User: The target is a winged helix-turn-helix domain-containing protein from unclassified Elusimicrobiota.

Target sequence: MEEDIGKTAGTIWNYLNQNGPVKTIKLKSELGISNTAMFMALGWLSRENKIVITESGHSFNISLKSE

Starting nanobody, numbered sequentially like the target: QVQLVESGGGLVQAGGSLRLSCAVSGRTRNIKTYGWFRQAPGKEREFVAGIIAFDSITYVADSAKGRFTISRDNAKNSVYLQMDSLKPEDTALYYCAAARSINLDRIESDDRYDYWGQGTQVTVSS

The predicted pose of the binder on its target:
Amino acid sequence: MEEDIGKTAGTIWNYLNQNGPVKTIKLKSELGISNTAMFMALGWLSRENKIVITESGHSFNISLKSE
Amino acid sequence: QVQLVESGGGLVQAGGSLRLSCAVSGRTRNIKTYGWFRQAPGKEREFVAGIIAFDSITYVADSAKGRFTISRDNAKNSVYLQMDSLKPEDTALYYCAAARSINLDRIESDDRYDYWGQGTQVTVSS
């Protein structure tokens, strides 16, 4: 099965909605995805103005935008 | 721990439909993914469909795309496989499986699933 950026983005959004902010290292391990798939999906979500990406040491912290 | 019991298999004519059910019991809180696999005589077990427990996003094998739908009823602790437009090559023993990890890159790999049912036979006559 090939990765679907839209589906991965949806799963990331739902993960954040249910679990709150997460670092990319943990997000990757929790979903069992490649770095490429994760960052493409994060790019998708960022372009849709759905998330905030903040640098945190050697990783990034990902959270949903509050409205 | 976790038990999976499939039902709904049977004999059906080509073009027909069946709905398989998988009753899930035990310590289900840690289950992240459910899947359906099938094994025809003399063949390796192959992925049919999968569903992510927390968001219900689904994945379907190319051979079943457009014909089979996986779904989940959390209130009944059940997973379903709706099979439409059945073909003789769909004849197989169908297994329900569950995994404690999401592991999207390997959702189709049977070695990533921790719990398995005994299977329900589906036979499609021409």

All structures, and all gains or losses in binding, are computed rather than measured.

The first step is p.Phe54Ile in the binder's CDR2. Phe54 rests against target Thr11, Asn14, Tyr15 and Gln18, and its backbone hydrogen-bonds to Gln18. Does the edit compromise predicted binding?

Model: Yes, it is predicted to, so the starting design remains the parent. The variant cannot be placed reliably on the target. Isoleucine branches close to the backbone, which may fit poorly against this stretch of target helix.

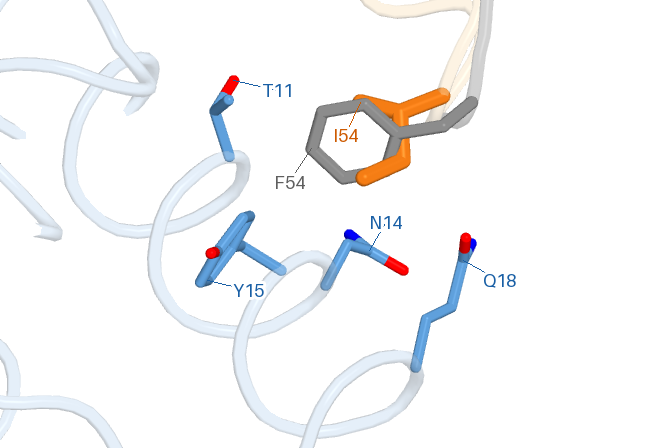
The edit p.Phe54Ile, with the old side chain gray, the new one orange, and target Thr11, Asn14, Tyr15 and Gln18 blue. Each close-up shows one of several predicted models, with close polar atoms joined by dashes; only those that persist from model to model count as bonds in the text.

User: Next come p.Ile52Leu in CDR2 and p.Glu108Arg in CDR3. Ile52 has no consistent contact, while Glu108 touches target Met1. Is the pair predicted to be favourable or unfavourable?

Model: Favourable in the prediction, and this becomes the parent. Leu52 reaches target Thr11, and Arg108 forms a salt bridge with target Asp4. A positive charge plausibly suits that acidic end of the helix, though either edit could supply the gain.

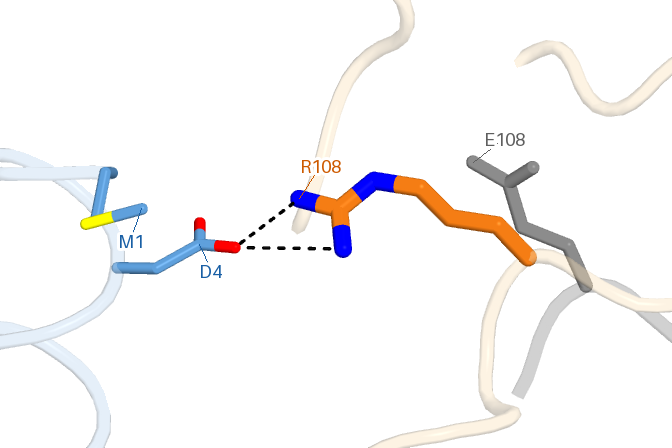
The edit p.Glu108Arg beside target Met1 and Asp4.

User: Consider p.Phe54Leu, p.Tyr59Ala and p.Leu104His. Phe54 covers target Thr11, Asn14, Tyr15 and Gln18, and Tyr59 in CDR2 meets target Lys7. Leu104 in CDR3 touches target Thr11 and Ile33, with backbone hydrogen bonds to Leu31 and Gly32. Would modelled binding be weaker or stronger?

Model: Much weaker, the prediction suggests, so the parent stays. No dependable binding arrangement emerges. Removing the tyrosine ring and putting polar histidine against target Ile33 could both cost packing, but the effects cannot be separated.

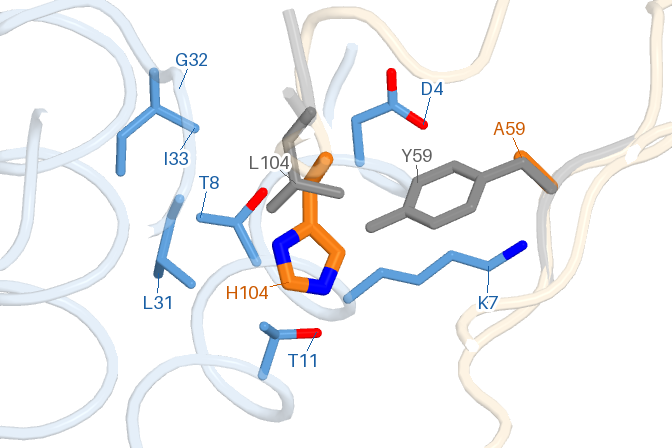
The edits p.Leu104His and p.Tyr59Ala overlaid on the parent's pose, near target Lys7, Thr11, Leu31, Gly32 and Ile33.

User: Binder Asp55 hydrogen-bonds to target Thr11 and touches Asn14. Binder Asp105 lies against target Gly32 and Ile33, hydrogen-bonding to the backbones of Gly32 and Ser34. Do p.Asp55Thr and p.Asp105Val compromise predicted binding?

Model: Yes, the computed loss is large, and the parent is kept. The variant's position on the target is uncertain. Threonine may miss the aspartate's hydrogen-bond geometry, and valine's side chain cannot hydrogen-bond at all.

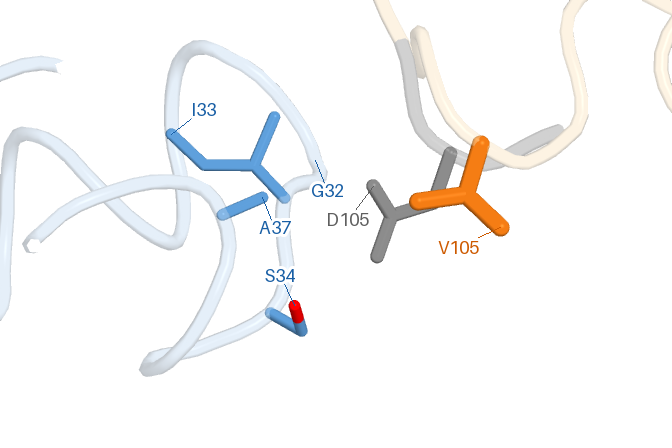
The edit p.Asp105Val overlaid on the parent's pose, with target Gly32, Ile33, Ser34 and Ala37.

User: Now p.Phe54Leu comes with p.Ser101Lys in CDR3. Phe54 still covers target Thr11, Asn14, Tyr15 and Gln18, while Ser101 has no regular partner. State whether the prediction is favourable or unfavourable.

Model: Favourable for predicted binding, and both edits carry forward. Leu54 sits against target Tyr15 and Gln18, its backbone hydrogen-bonding to Gln18. Lys101 makes no lasting contact, and binder Ile57 loses touch with target Thr11. Leucine may fit the helix more comfortably, or lysine may help through overall charge.

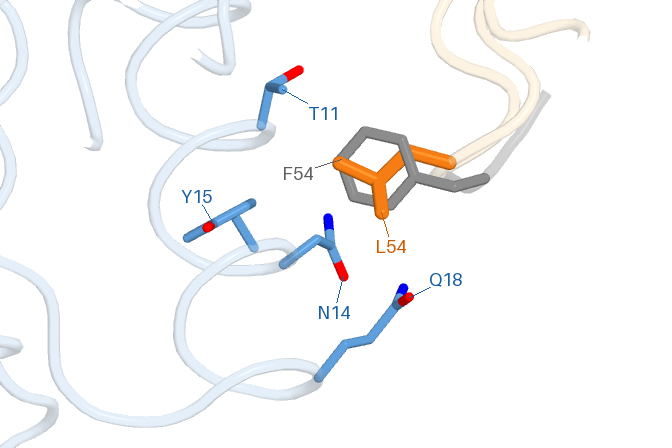
The edit p.Phe54Leu against target Thr11, Asn14, Tyr15 and Gln18.

User: Take p.Leu54Ala and p.Arg108Glu, replacing the leucine on target Tyr15 and Gln18 and the arginine paired with target Asp4. Would you expect weaker or stronger binding than the parent's?

Model: Far weaker by prediction, so neither is kept. The complex has no convincing geometry. Alanine probably leaves too little side chain for packing, while glutamate replaces a salt bridge with possible repulsion.

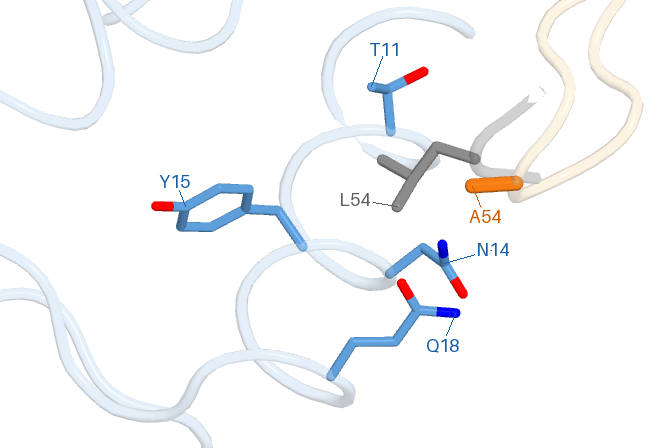
The edit p.Leu54Ala near target Thr11, Asn14, Tyr15 and Gln18.

User: The next step combines p.Thr33Val in CDR1 with p.Arg100Lys and p.Asp111Ser in CDR3. None of the old residues consistently touches the target. Does this compromise predicted binding?

Model: No, it is predicted to roughly match the parent, which stays. The replacements also make no lasting contacts, so these positions may have some freedom to vary.

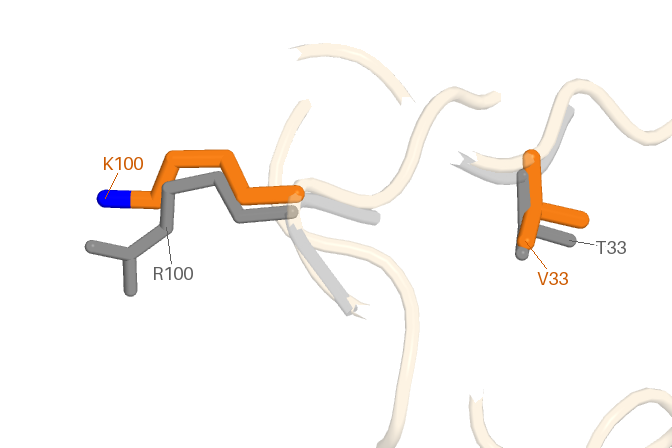
The edits p.Thr33Val and p.Arg100Lys, with no target residue close enough to draw.

User: What about p.Asp55Met and p.Asp105Ser? Asp55 engages target Thr11 and Asn14, and Asp105 holds the target loop from Gly32 to Ser34. Is the prediction favourable or unfavourable?

Model: Strongly unfavourable for computed binding, and the parent is unchanged. No reliable placement is found. Methionine is unlikely to reproduce the hydrogen bond to target Thr11, and serine may be too short for the loop. Either could explain the loss.

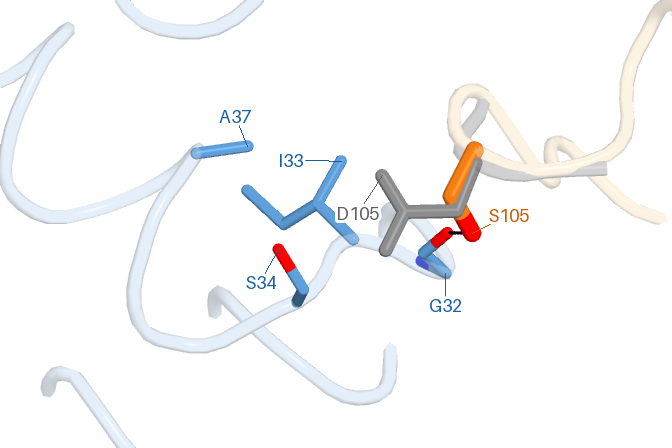
The edit p.Asp105Ser beside target Gly32, Ile33, Ser34 and Ala37.

User: In CDR3, Ile102 leans on target Leu31, while Leu104 touches target Ile33 and pairs backbones with Leu31 and Gly32. Would p.Ile102Val with p.Leu104Tyr make modelled binding weaker or stronger?

Model: Much weaker, according to the prediction, so both are dropped. The new contacts cannot be assigned with confidence. Valine may lose reach, and a bulky tyrosine could keep the two backbones from pairing.

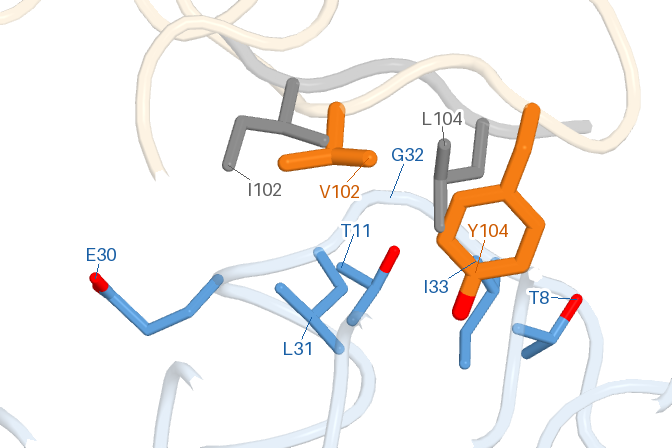
The edits p.Leu104Tyr and p.Ile102Val near target Thr8, Thr11, Leu31, Gly32 and Ile33.

User: Arg112 in CDR3 has no persistent target contact. Does p.Arg112Ala compromise predicted binding?

Model: No, it is a predicted improvement and gives the new parent. Ala112 has no persistent contact either, so the contacts do not explain the gain.

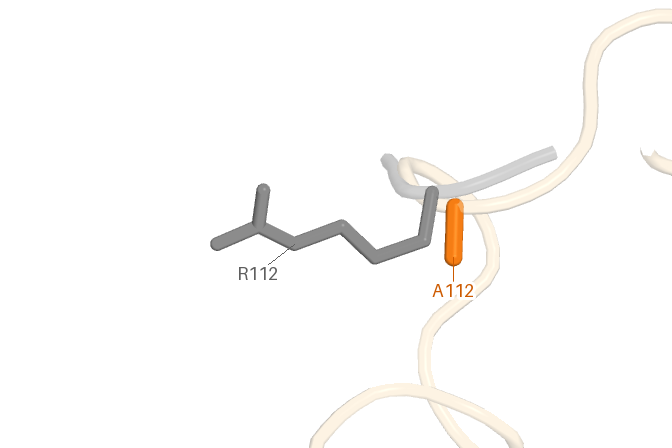
The edit p.Arg112Ala, with no target residue within drawing range.

User: Next are p.Leu54Tyr and p.Thr58Ile in CDR2. Leu54 touches target Tyr15 and hydrogen-bonds through its backbone to Gln18, while Thr58's backbone bonds to target Lys7. State whether the prediction is favourable or unfavourable.

Model: Very unfavourable for modelled binding, so the parent stands. Tyr54 lies against target Asn14, Tyr15 and Gln18, hydrogen-bonding to Gln18 and the backbones of Asn14 and Tyr15. Ile58 keeps the bond to target Lys7. Binder Asp55 gains a hydrogen bond to target Asn14 but loses its packing against Thr11. The larger ring may shift CDR2, though the contacts do not clearly explain so large a loss.

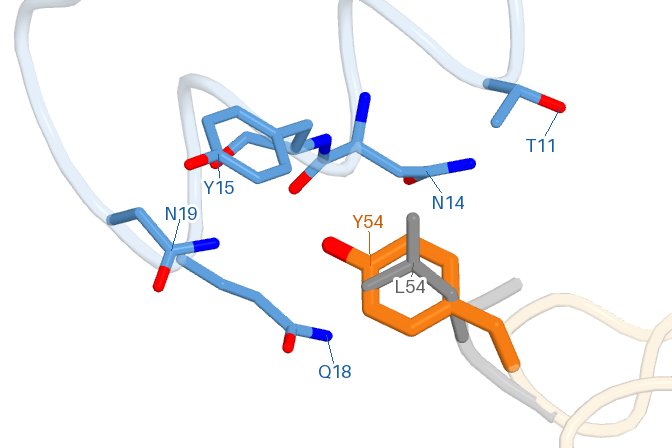
The edit p.Leu54Tyr among target Thr11, Asn14, Tyr15, Gln18 and Asn19.

User: Consider p.Asp55Asn, p.Ile102Phe and p.Arg108Tyr. Asp55 meets target Thr11 and Asn14, Ile102 meets target Leu31, and Arg108 pairs with target Asp4. Is binding expected to be weaker or stronger?

Model: Far weaker is the expectation, and none is retained. The variant has no trustworthy placement. Tyrosine cannot form the salt bridge, asparagine changes charge and hydrogen bonding, and phenylalanine adds bulk, so any of them might contribute.

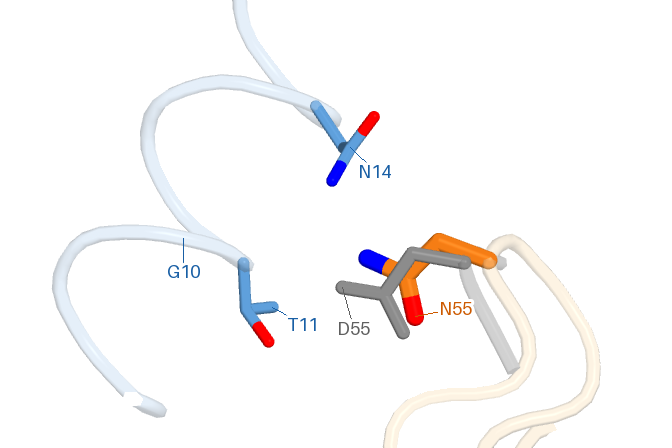
The edit p.Asp55Asn overlaid on the parent's pose, with target Gly10, Thr11 and Asn14.

User: Now p.Ala53Val and p.Ser56Gly in CDR2 accompany p.Asp111Ser. None of the old residues has a regular target partner. Do these edits compromise predicted binding?

Model: No, computed binding improves, and all three enter the parent. The new residues also lack regular partners, leaving the gain unexplained by contacts. Valine and glycine might adjust the shape of CDR2 around Leu54 and Asp55, but no edit is isolated.

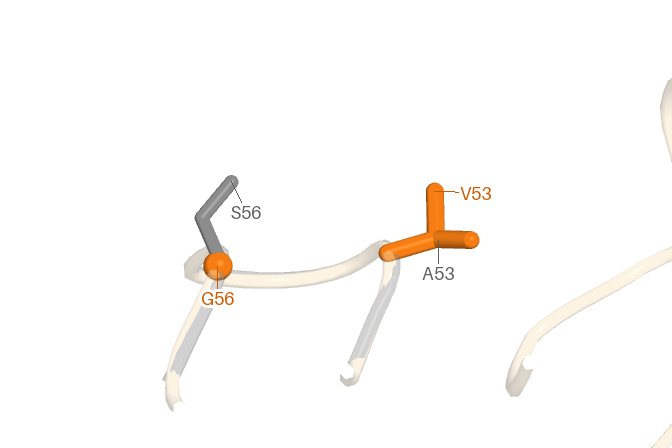
The edits p.Ala53Val and p.Ser56Gly, with no target residue near enough to show.

User: Binder Asp55 hydrogen-bonds to target Thr11 and touches Asn14, and binder Ile57 rests on target Lys7 and Gly10. Are p.Asp55Thr and p.Ile57Val together predicted to be favourable or unfavourable?

Model: Markedly unfavourable in the prediction, so the parent remains. How the variant would sit is unresolved. Another loss involving Asp55 suggests that the aspartate matters, although the shorter valine could also leave a gap over target Gly10.

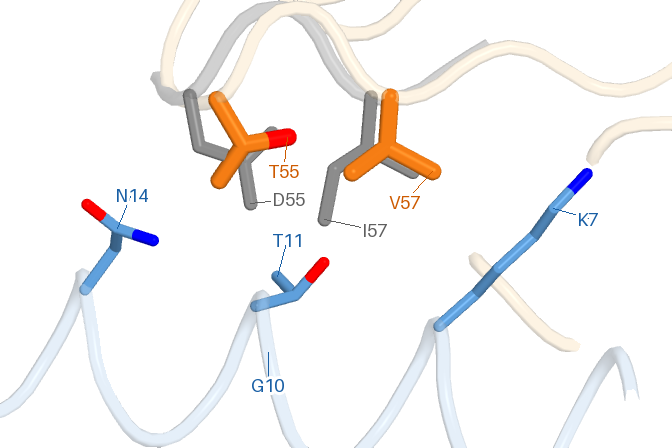
The edits p.Asp55Thr and p.Ile57Val beside target Lys7, Gly10, Thr11 and Asn14.

User: Take p.Thr58Ile alone, where the threonine's backbone hydrogen-bonds to target Lys7. Would modelled binding be weaker or stronger?

Model: Probably neither; it is predicted to be roughly equal, and the parent keeps threonine. Ile58 preserves the bond, presumably because only its backbone is involved. This points to Tyr54 as the likelier cause of the loss when those edits came together, though the parent has since changed.

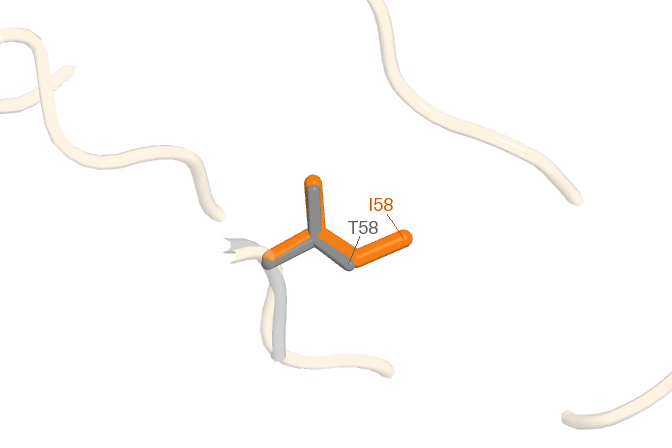
The edit p.Thr58Ile, with no target residue close enough to draw.

User: Binder Leu52 touches target Thr11, and binder Tyr59 lies against target Lys7. Do p.Leu52Lys and p.Tyr59Asn compromise predicted binding?

Model: Yes, the predicted drop is steep, and both are set aside. No credible arrangement emerges. Lysine may bring a charge into a spot suited to nonpolar packing, while asparagine lacks tyrosine's broad ring.

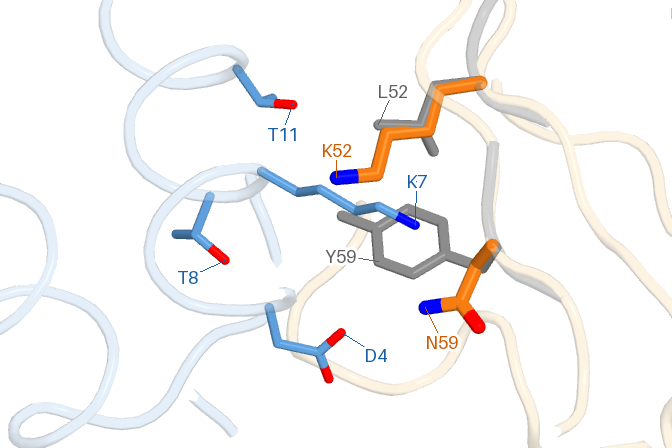
The edits p.Tyr59Asn and p.Leu52Lys overlaid on the parent's pose, with target Asp4, Lys7, Thr8 and Thr11.

User: Next are p.Ile102Phe and p.Leu104Phe. Ile102 contacts target Leu31, while Leu104 touches target Thr8 and Ile33 and pairs backbones with Leu31 and Gly32. State whether the prediction is favourable or unfavourable.

Model: Highly unfavourable for computed binding, so the parent holds. The variant cannot be positioned with confidence. Both replacements are hydrophobic, which suggests a problem of size or shape at one or both sites.

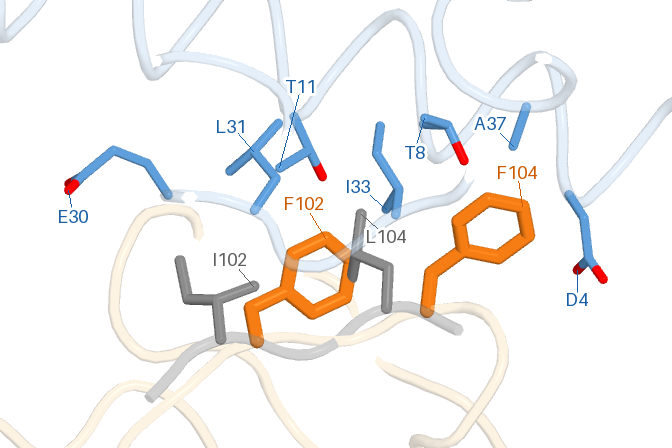
The edits p.Leu104Phe and p.Ile102Phe near target Thr8, Thr11, Leu31 and Ile33.

User: Binder Ile57 covers target Lys7 and Gly10, and binder Ile102 meets target Leu31. With p.Ile57Leu and p.Ile102Leu, would you expect weaker or stronger binding?

Model: Much weaker, by prediction, and the parent stays. Leu102 still touches target Leu31, while Leu57 keeps target Lys7 but loses Gly10. Isoleucine's branching may fit better over that glycine, though either edit could be responsible.

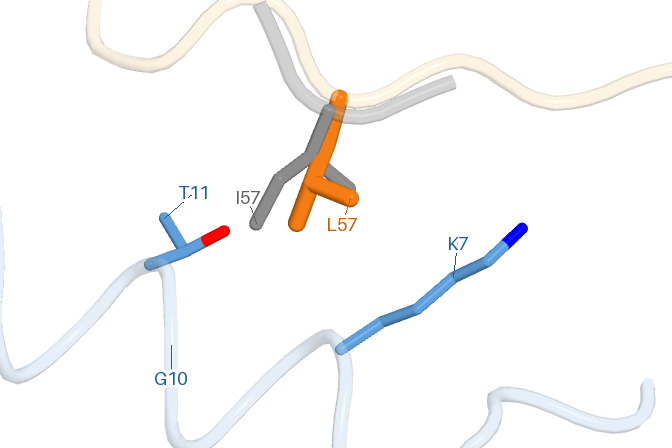
The edit p.Ile57Leu against target Lys7, Gly10 and Thr11.

User: Which design is best overall, and what does this target want from a binder?

Model: The best carries p.Ile52Leu, p.Ala53Val, p.Phe54Leu, p.Ser56Gly, p.Ser101Lys, p.Glu108Arg, p.Asp111Ser and p.Arg112Ala. It is predicted to bind far better than the start, with moderate confidence in the modelled interface.

Its sequence is: QVQLVESGGGLVQAGGSLRLSCAVSGRTRNIKTYGWFRQAPGKEREFVAGILVLDGITYVADSAKGRFTISRDNAKNSVYLQMDSLKPEDTALYYCAAARKINLDRIRSDSAYDYWGQGTQVTVSS

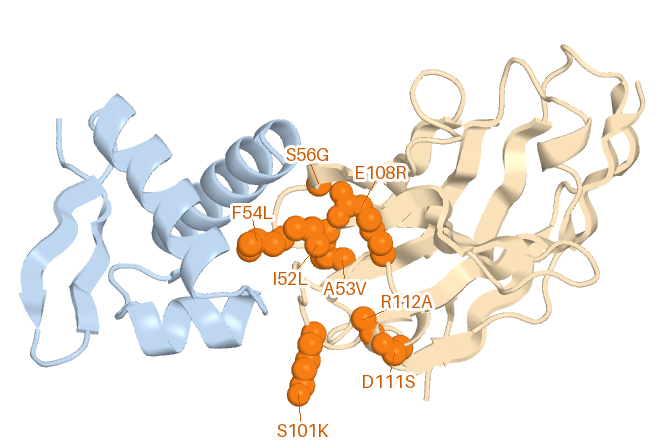
The whole final complex, with the target pale blue, the binder pale orange, and side chains that differ from the start as orange spheres.

The predictions favor a CDR2 fitted closely to the target helix: Leu52 on target Thr11, Leu54 on target Tyr15, Ile57 over target Lys7 and Gly10, and the Tyr59 ring on target Lys7. Amid this packing, Asp55 hydrogen-bonds to target Thr11. Binder position 58 contributes its backbone and accepts threonine or isoleucine.

In CDR3, they favor aliphatic Ile102 on target Leu31 and Leu104 on target Thr8 and Ile33, with binder Leu104 and Asp105 hydrogen-bonding to the target backbone between Leu31 and Ser34. Positive charges complement the target's acidic end, where Arg108 pairs with target Asp4 and framework Lys65 with target Glu3.

They disfavor isoleucine at binder position 54, and probably tyrosine. Combined edits also argue, less individually, against replacing Asp55, Ile57, Tyr59, Ile102, Asp105 or Arg108, putting lysine at 52 or alanine at 54, or placing rings at 104. Extra contacts alone do not ensure better predicted binding, and positions outside the interface can still improve it.